The nanobody covers a patch on a Clostridium protein with a fluoroacetyl-CoA-specific thioesterase-like domain, made up of the helical N-terminus, a central loop leading into a strand, and a stretch near the C-terminus. Every structure and binding effect described here is computed, and none is measured.

Target: MDFNALFKIGETLVNEYIVKSEDTADFIGNKGVTTLSTPSMIRFIEDTANHIVVDNMPQNYRSVGTKINVEHINPTSINTKVTVKATLVAIEGRKLSYTVEAFNEKCKIGFGIYEQHIINLGNFLSKD

Starting nanobody: QVQLQESGGGLVQAGGSLRLSCAKSGRGFSIVFMGWFRQAPGKEREFVAAINWKNGRANYADSVKGRFTILRDKGMNTAYLQMNSLEPEDTAVYYCAAFMVSEDNFREEDFWGQGTQVTVSS

Numbering is sequential along each chain, with no antibody scheme. All changes are in the nanobody, and each variant is built on and compared with the incumbent, the best design so far.

Phe33Val + Phe106Val + Asp110Pro on the target: probable large impairment. In the starting design, CDR1 Phe33 lies against target Met1, Phe3 and Leu6. In CDR3, Phe106 rests on target Gly122 and Asp110 hydrogen-bonds to the target's Met1 backbone. Valine has less reach than phenylalanine and proline lacks the carboxylate, but no reliable pose emerges to show which loss matters.

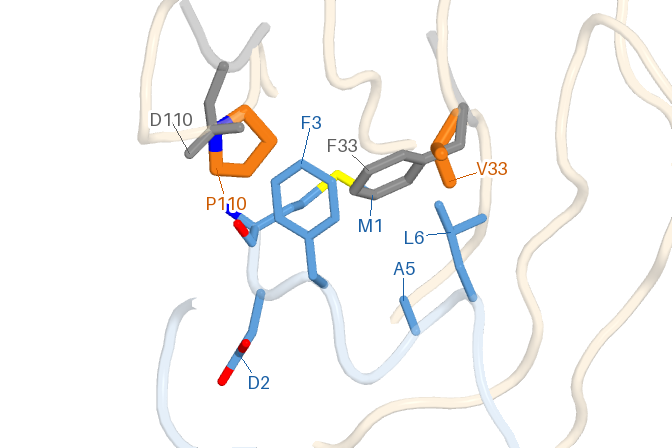
Phe33Val and Asp110Pro laid onto the incumbent's pose near target Met1, Phe3 and Leu6, with old side chains gray, new ones orange and target residues blue. The close-ups each come from a single predicted structure, whose polar contacts are dashed; the description keeps to bonds found in a majority of the models.

The Phe33Arg + Asn52Thr + Asn59Ile variant should bind far less tightly than the incumbent. Its placement is uncertain. Arginine brings charge to a hydrophobic cluster, while CDR2 gives up the amides that bond to the target: Asn52 to Asn56, and Asn59 to the backbone of Ala5 and Phe7.

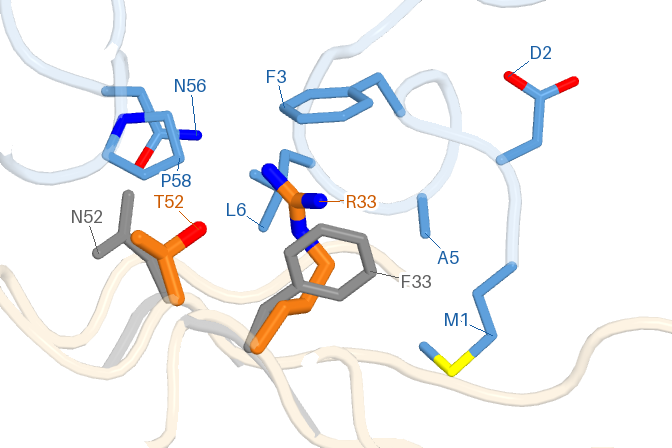
Phe33Arg and Asn52Thr overlaid on the incumbent's pose, with target Phe3, Leu6 and Asn56.

Applied to the incumbent, Ala97Leu + Glu108Phe is predicted to disfavor binding strongly. CDR3 Ala97 touches target Met1, and Glu108 hydrogen-bonds to target Tyr61 and Asn120 while pairing with Arg94. Phenylalanine can supply none of these polar links, a plausible reason why the complex becomes ill-defined.

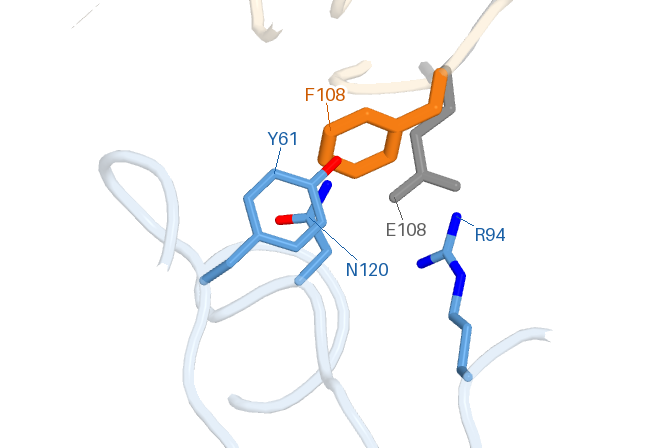
Glu108Phe overlaid on the incumbent's pose, with target Tyr61, Arg94 and Asn120.

Flagging Arg57Leu + Ala98Val + Val101Lys: probably much looser than the incumbent. Leucine cannot keep the salt bridge from CDR2 Arg57 to target Glu11. In CDR3, Ala98 only grazes target Met1, and lysine puts a charge where Val101 meets target Tyr61. No dependable pose shows the new contacts.

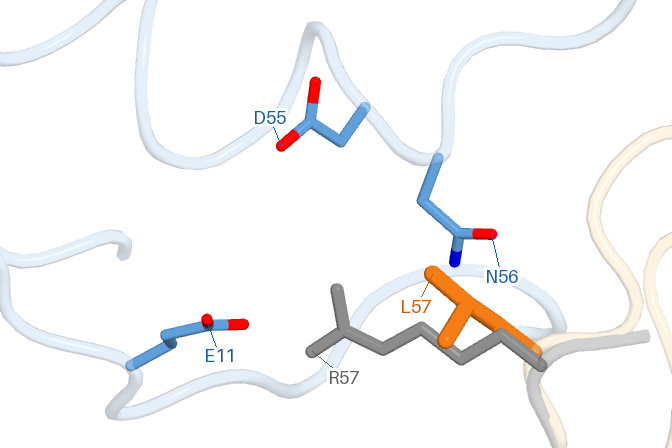
Arg57Leu overlaid on the incumbent's pose, with target Glu11, Asp55 and Asn56.

Here Ala50Val + Arg57Val + Phe99Ile sharply lowers predicted binding. CDR2 Ala50 sits against target Ala5, where a branched side chain may be crowded. The Arg57 charge goes again, and CDR3 loses the Phe99 ring that meets target Phe3. The binding mode is unresolved.

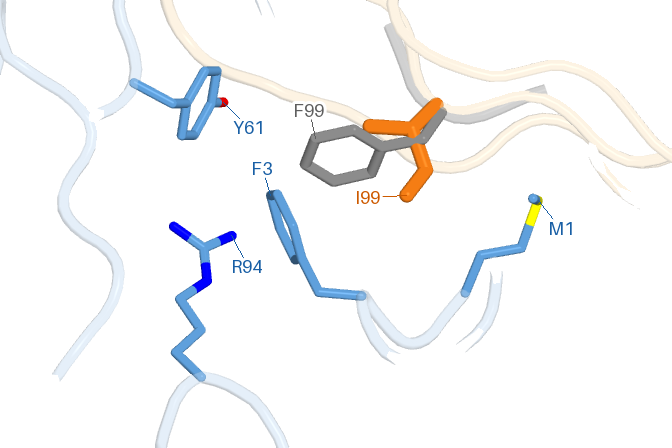
Phe99Ile overlaid on the incumbent's pose, with target Met1, Phe3 and Tyr61.

Val32Glu + Asn52Thr on the target: probable severe impairment. CDR1 Val32 offers a nonpolar surface to target Pro58 and Tyr61, which seem poor partners for a carboxylate. Threonine may also fall short of the bonds from Asn52 to target Asn56. With no trustworthy pose, both explanations are tentative.

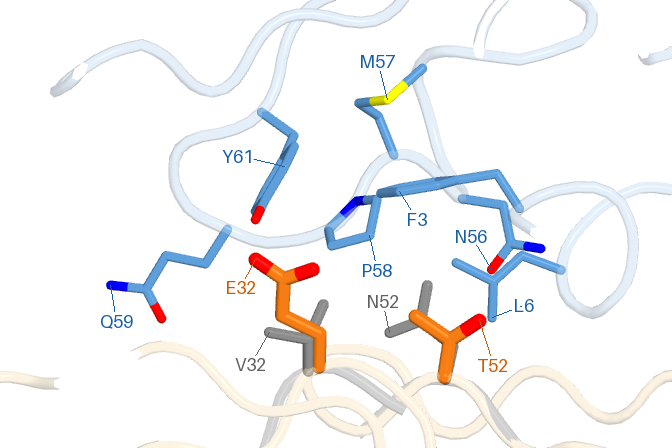
Asn52Thr and Val32Glu overlaid on the incumbent's pose, with target Asn56, Pro58 and Tyr61.

The Asn55Ser + Ala98Phe + Asn105Tyr variant should bind much more weakly than the incumbent. CDR2 Asn55 bonds to target Asn56 and the backbone of target Asp55, which serine may not reach. CDR3 Ala98 and Asn105 only skim target Met1 and Asn123, respectively, so large rings there might disturb the loop itself. The nanobody finds no clear position.

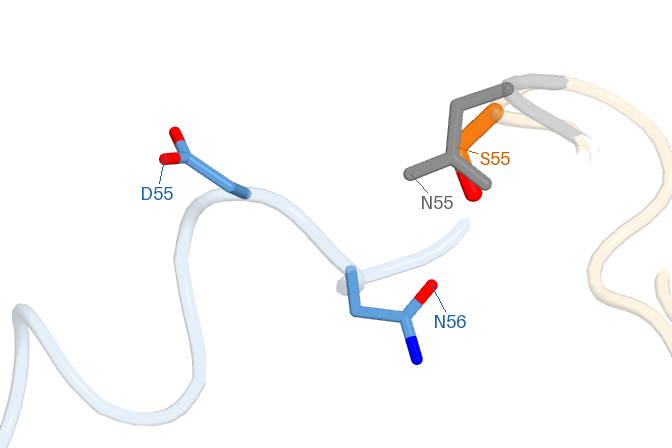
Asn55Ser overlaid on the incumbent's pose, with target Asp55 and Asn56.

Applied to the incumbent, Phe99Leu + Glu108Asp + Asp110Thr is expected to disfavor binding heavily. The pose is unreliable even after these mild CDR3 substitutions. Aspartate keeps the charge of Glu108 but may be too short to span target Tyr61, Arg94 and Asn120. The ring against target Phe3 and the carboxylate near target Met1 also disappear.

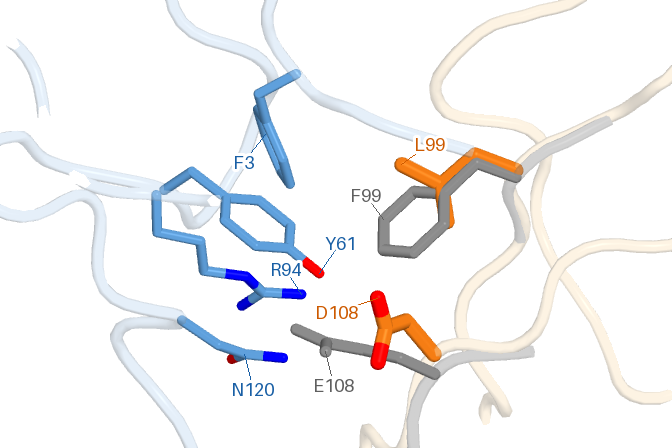
Glu108Asp and Phe99Leu overlaid on the incumbent's pose, with target Phe3, Tyr61, Arg94 and Asn120.

Flagging Asn52Arg + Asn59Gly + Val101Leu: probably far looser than the incumbent. Arginine is much longer than the amide that fits target Asn56, and glycine has no side chain to offer the target's Ala5 and Phe7 backbone. Leucine keeps a nonpolar group by target Tyr61, but the uncertain pose hides its contribution.

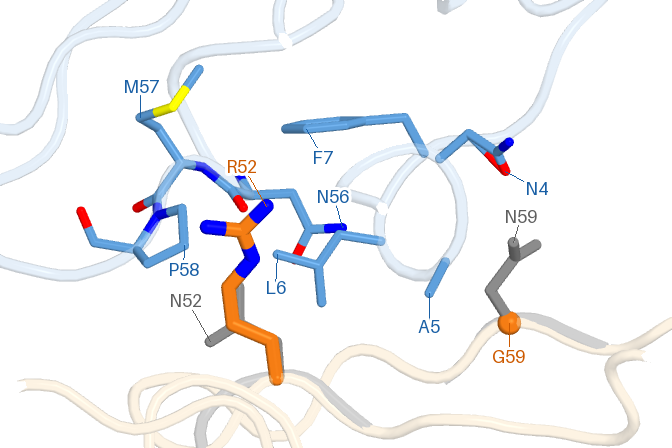
Asn52Arg and Asn59Gly overlaid on the incumbent's pose, with target Ala5, Phe7 and Asn56.

Here Ala50Glu + Asn105His greatly lowers computed binding. No convincing complex forms. Glutamate adds bulk and charge where the nanobody's Ala50 meets target Ala5, making it a likelier cause than the change at peripheral Asn105, though the two are not separated.

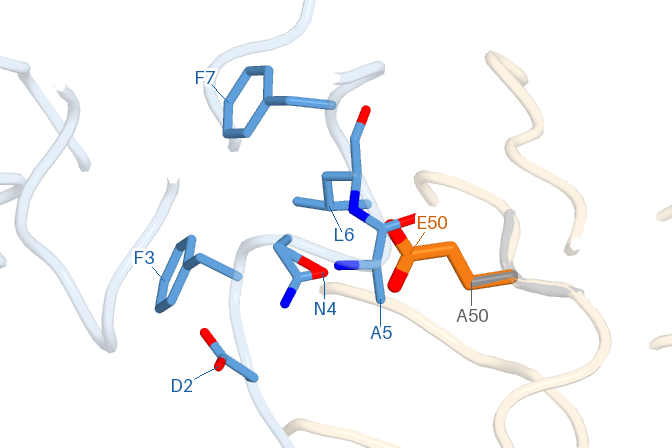
Ala50Glu overlaid on the incumbent's pose, with target Asn4, Ala5 and Leu6.

Arg57Tyr + Phe99Tyr + Val101Thr on the target: probable major impairment. The salt bridge to target Glu11 cannot persist, and hydroxyls enter nonpolar contacts with target Phe3 and Tyr61. Burying them may be costly, but the pose is too doubtful to say.

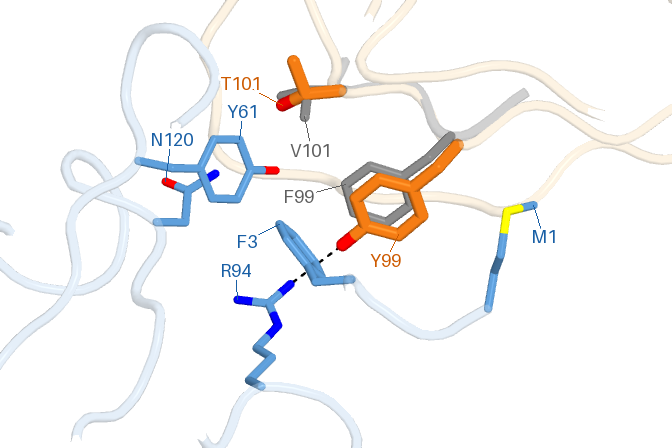
Phe99Tyr and Val101Thr, with target Phe3, Tyr61 and Arg94.

The Ile51Phe + Phe99Met + Asp110Phe variant should bind far more loosely than the incumbent. CDR2 Ile51 merely brushes target Leu6, so a ring there may chiefly strain the nanobody. Methionine replaces the flat surface facing target Phe3, and phenylalanine cannot reproduce the polar side chain of Asp110 at target Met1. Placement is again uncertain.

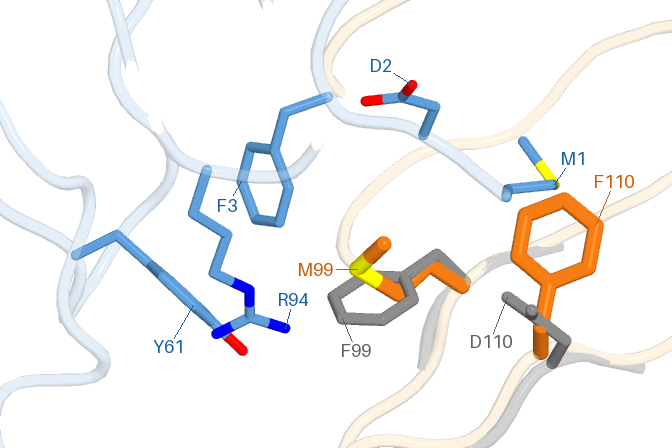
Asp110Phe and Phe99Met overlaid on the incumbent's pose, with target Met1, Asp2 and Phe3.

Applied to the incumbent, Lys54His + Val101Ala + Phe106Leu strongly favors predicted binding. CDR2 Lys54 only leans on target Gln59, whereas histidine adds a hydrogen bond. Elsewhere, Phe33 gains contact with target Asp2, and Arg57 reaches target Asp55 and bonds to its backbone. Yet Ala101 only grazes target Tyr61, and Leu106 skims target Gly122, Asn123 and Ser126 without the earlier backbone bond to Asn120. These thinner contacts do not explain the gain, though smaller side chains may let the nanobody settle better. All three changes carry forward.

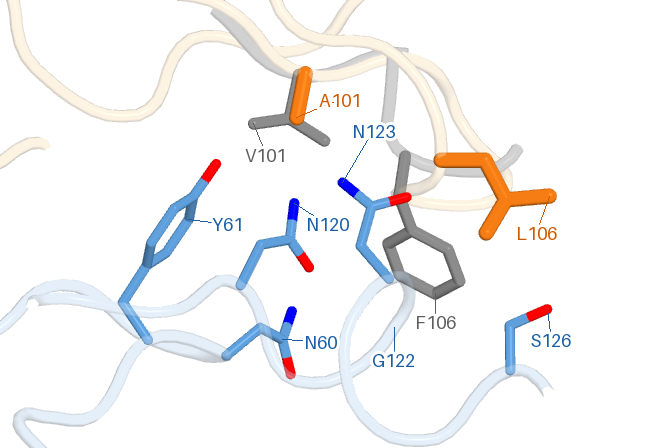
Phe106Leu and Val101Ala, with target Tyr61, Asn120, Gly122 and Asn123.

Flagging Asn55Lys + Ala101Leu: probably tighter than the incumbent. Asn55 bonds only to the target's Asp55 backbone at this stage, while lysine reaches the backbone of target Val54, Asp55 and Met57, as suits an ammonium group among carbonyls. Leu101 lies against target Asn60 and Tyr61, and Leu106 settles onto target Gly122. His54 loses its packing with target Gln59, and Arg57 its bond to target Asp55. Both changes are kept. Leu101 also appears in an earlier, much weaker variant, so its companions evidently matter.

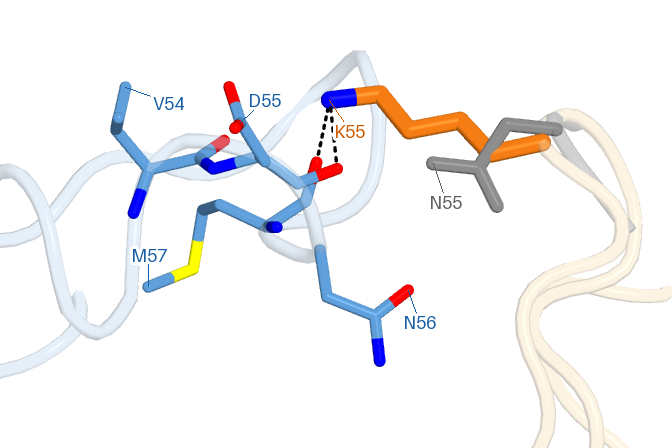
Asn55Lys, with target Val54, Asp55, Asn56 and Met57.

Here Phe33Leu + Asn59Ala + Leu101Ala steeply lowers modelled binding. Leu33 holds target Met1 and Leu6 but loses Asp2 and Phe3. Ala59 still touches target Leu6 but forfeits the backbone bonds to Ala5 and Phe7, and Ala101 retreats from target Asn60 and Tyr61. Ala50 also leaves target Ala5, and Lys55 loses its bonds to target Val54 and Asp55. Since an earlier incumbent carries Ala101, the weakened grip on the target's N-terminus is the likelier main cause.

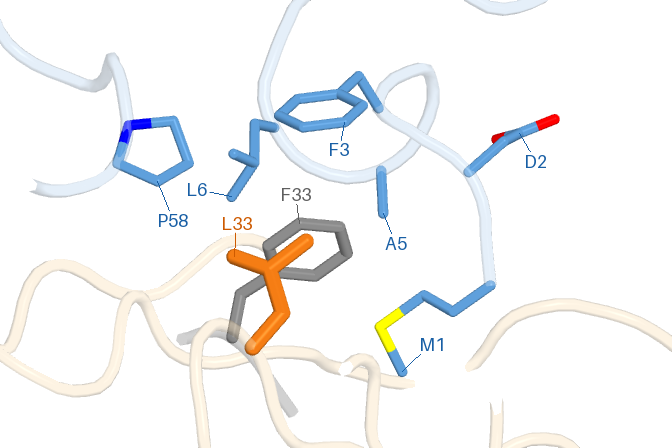
Phe33Leu, with target Met1, Asp2, Phe3 and Leu6.

Ala97Leu + Leu106Ile on the target: probable impairment. Ile106 preserves the contacts of Leu106 with target Gly122 and Asn123, including a backbone bond to the latter. Leu97, although larger than alanine, makes less contact with target Met1. Phe99 picks up that methionine, but framework Phe37 loses it, and Phe33 loses target Asp2 and Phe3. This suggests that bulk at position 97 displaces the target's N-terminus.

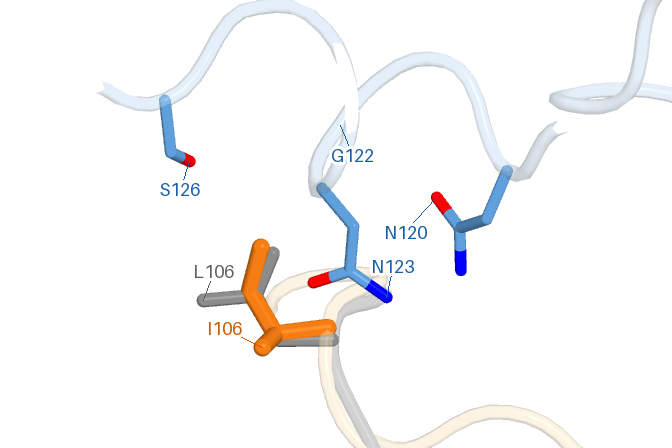
Leu106Ile, with target Asn120, Gly122 and Asn123.

The Lys55His + Arg57His + Leu101Tyr variant should bind much less tightly than the incumbent. Histidine lacks the reach and steady charge that Lys55 brings to the target backbone, and it also alters the contact of Arg57 with target Asn56. Tyrosine may be too large beside target Asn60 and Tyr61. No reliable structure distinguishes these possibilities.

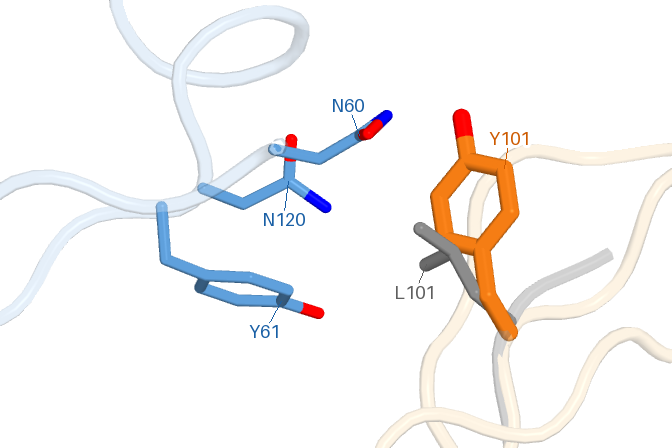
Leu101Tyr overlaid on the incumbent's pose, with target Asn60, Tyr61 and Asn120.

Applied to the incumbent, Ile51Pro + Asn59Leu is predicted to disfavor binding markedly. Leucine resembles asparagine in size but cannot bond to the target's Ala5 and Phe7 backbone. Proline may distort the strand entering CDR2. The pose is once more unresolved.

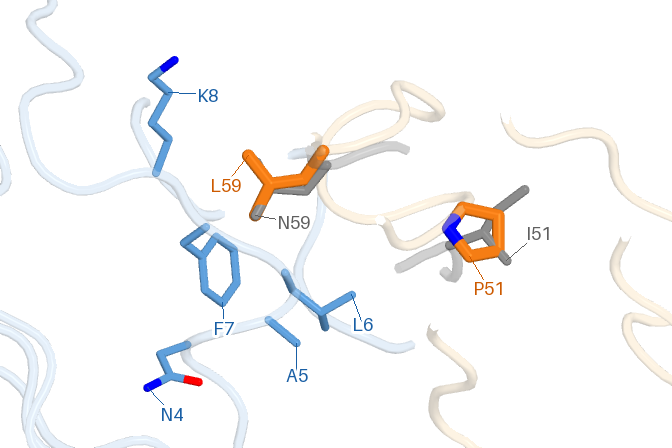
Asn59Leu and Ile51Pro overlaid on the incumbent's pose, with target Ala5, Leu6 and Phe7.

The best design overall carries Lys54His + Asn55Lys + Val101Leu + Phe106Leu. It has a well-defined modelled interface and is predicted to bind far better than the start.

Final nanobody: QVQLQESGGGLVQAGGSLRLSCAKSGRGFSIVFMGWFRQAPGKEREFVAAINWHKGRANYADSVKGRFTILRDKGMNTAYLQMNSLEPEDTAVYYCAAFMLSEDNLREEDFWGQGTQVTVSS

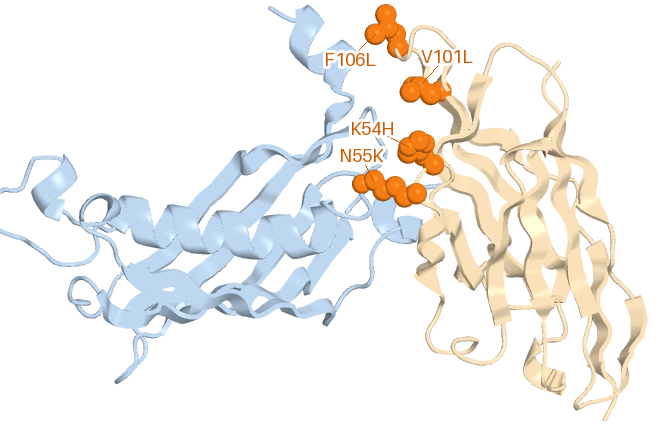
The final complex, with the target pale blue, the nanobody pale orange and side chains that differ from the start as orange spheres.

The predictions favor a close enclosure of the target's N-terminus. The nanobody's Phe33, Phe37, Ala97, Asp110 and Trp112 surround target Met1, its Phe33 and Phe99 meet target Phe3, and its Phe47 and Ala50 cover target Ala5. Rings at 33 and 99 and small side chains at 50 and 97 appear to suit this region.

Polar positions seem to need both the right group and the right length: Asn59 for the target's Ala5 and Phe7 backbone, Asn52 for target Asn56, Lys55 for the backbone around target Asp55, and Glu108 for target Tyr61, Arg94 and Asn120. Aliphatic side chains complete the favored interface, with Val32 and Leu101 around target Tyr61 and Leu106 against target Gly122 and Asn123.

The predictions argue against putting charge into nonpolar contacts, enlarging the alanines near the target's N-terminus, and removing the amides at 52 and 59 or the carboxylates at 108 and 110. Every variant combines changes, so these preferences are inferences, and none is established for one position alone.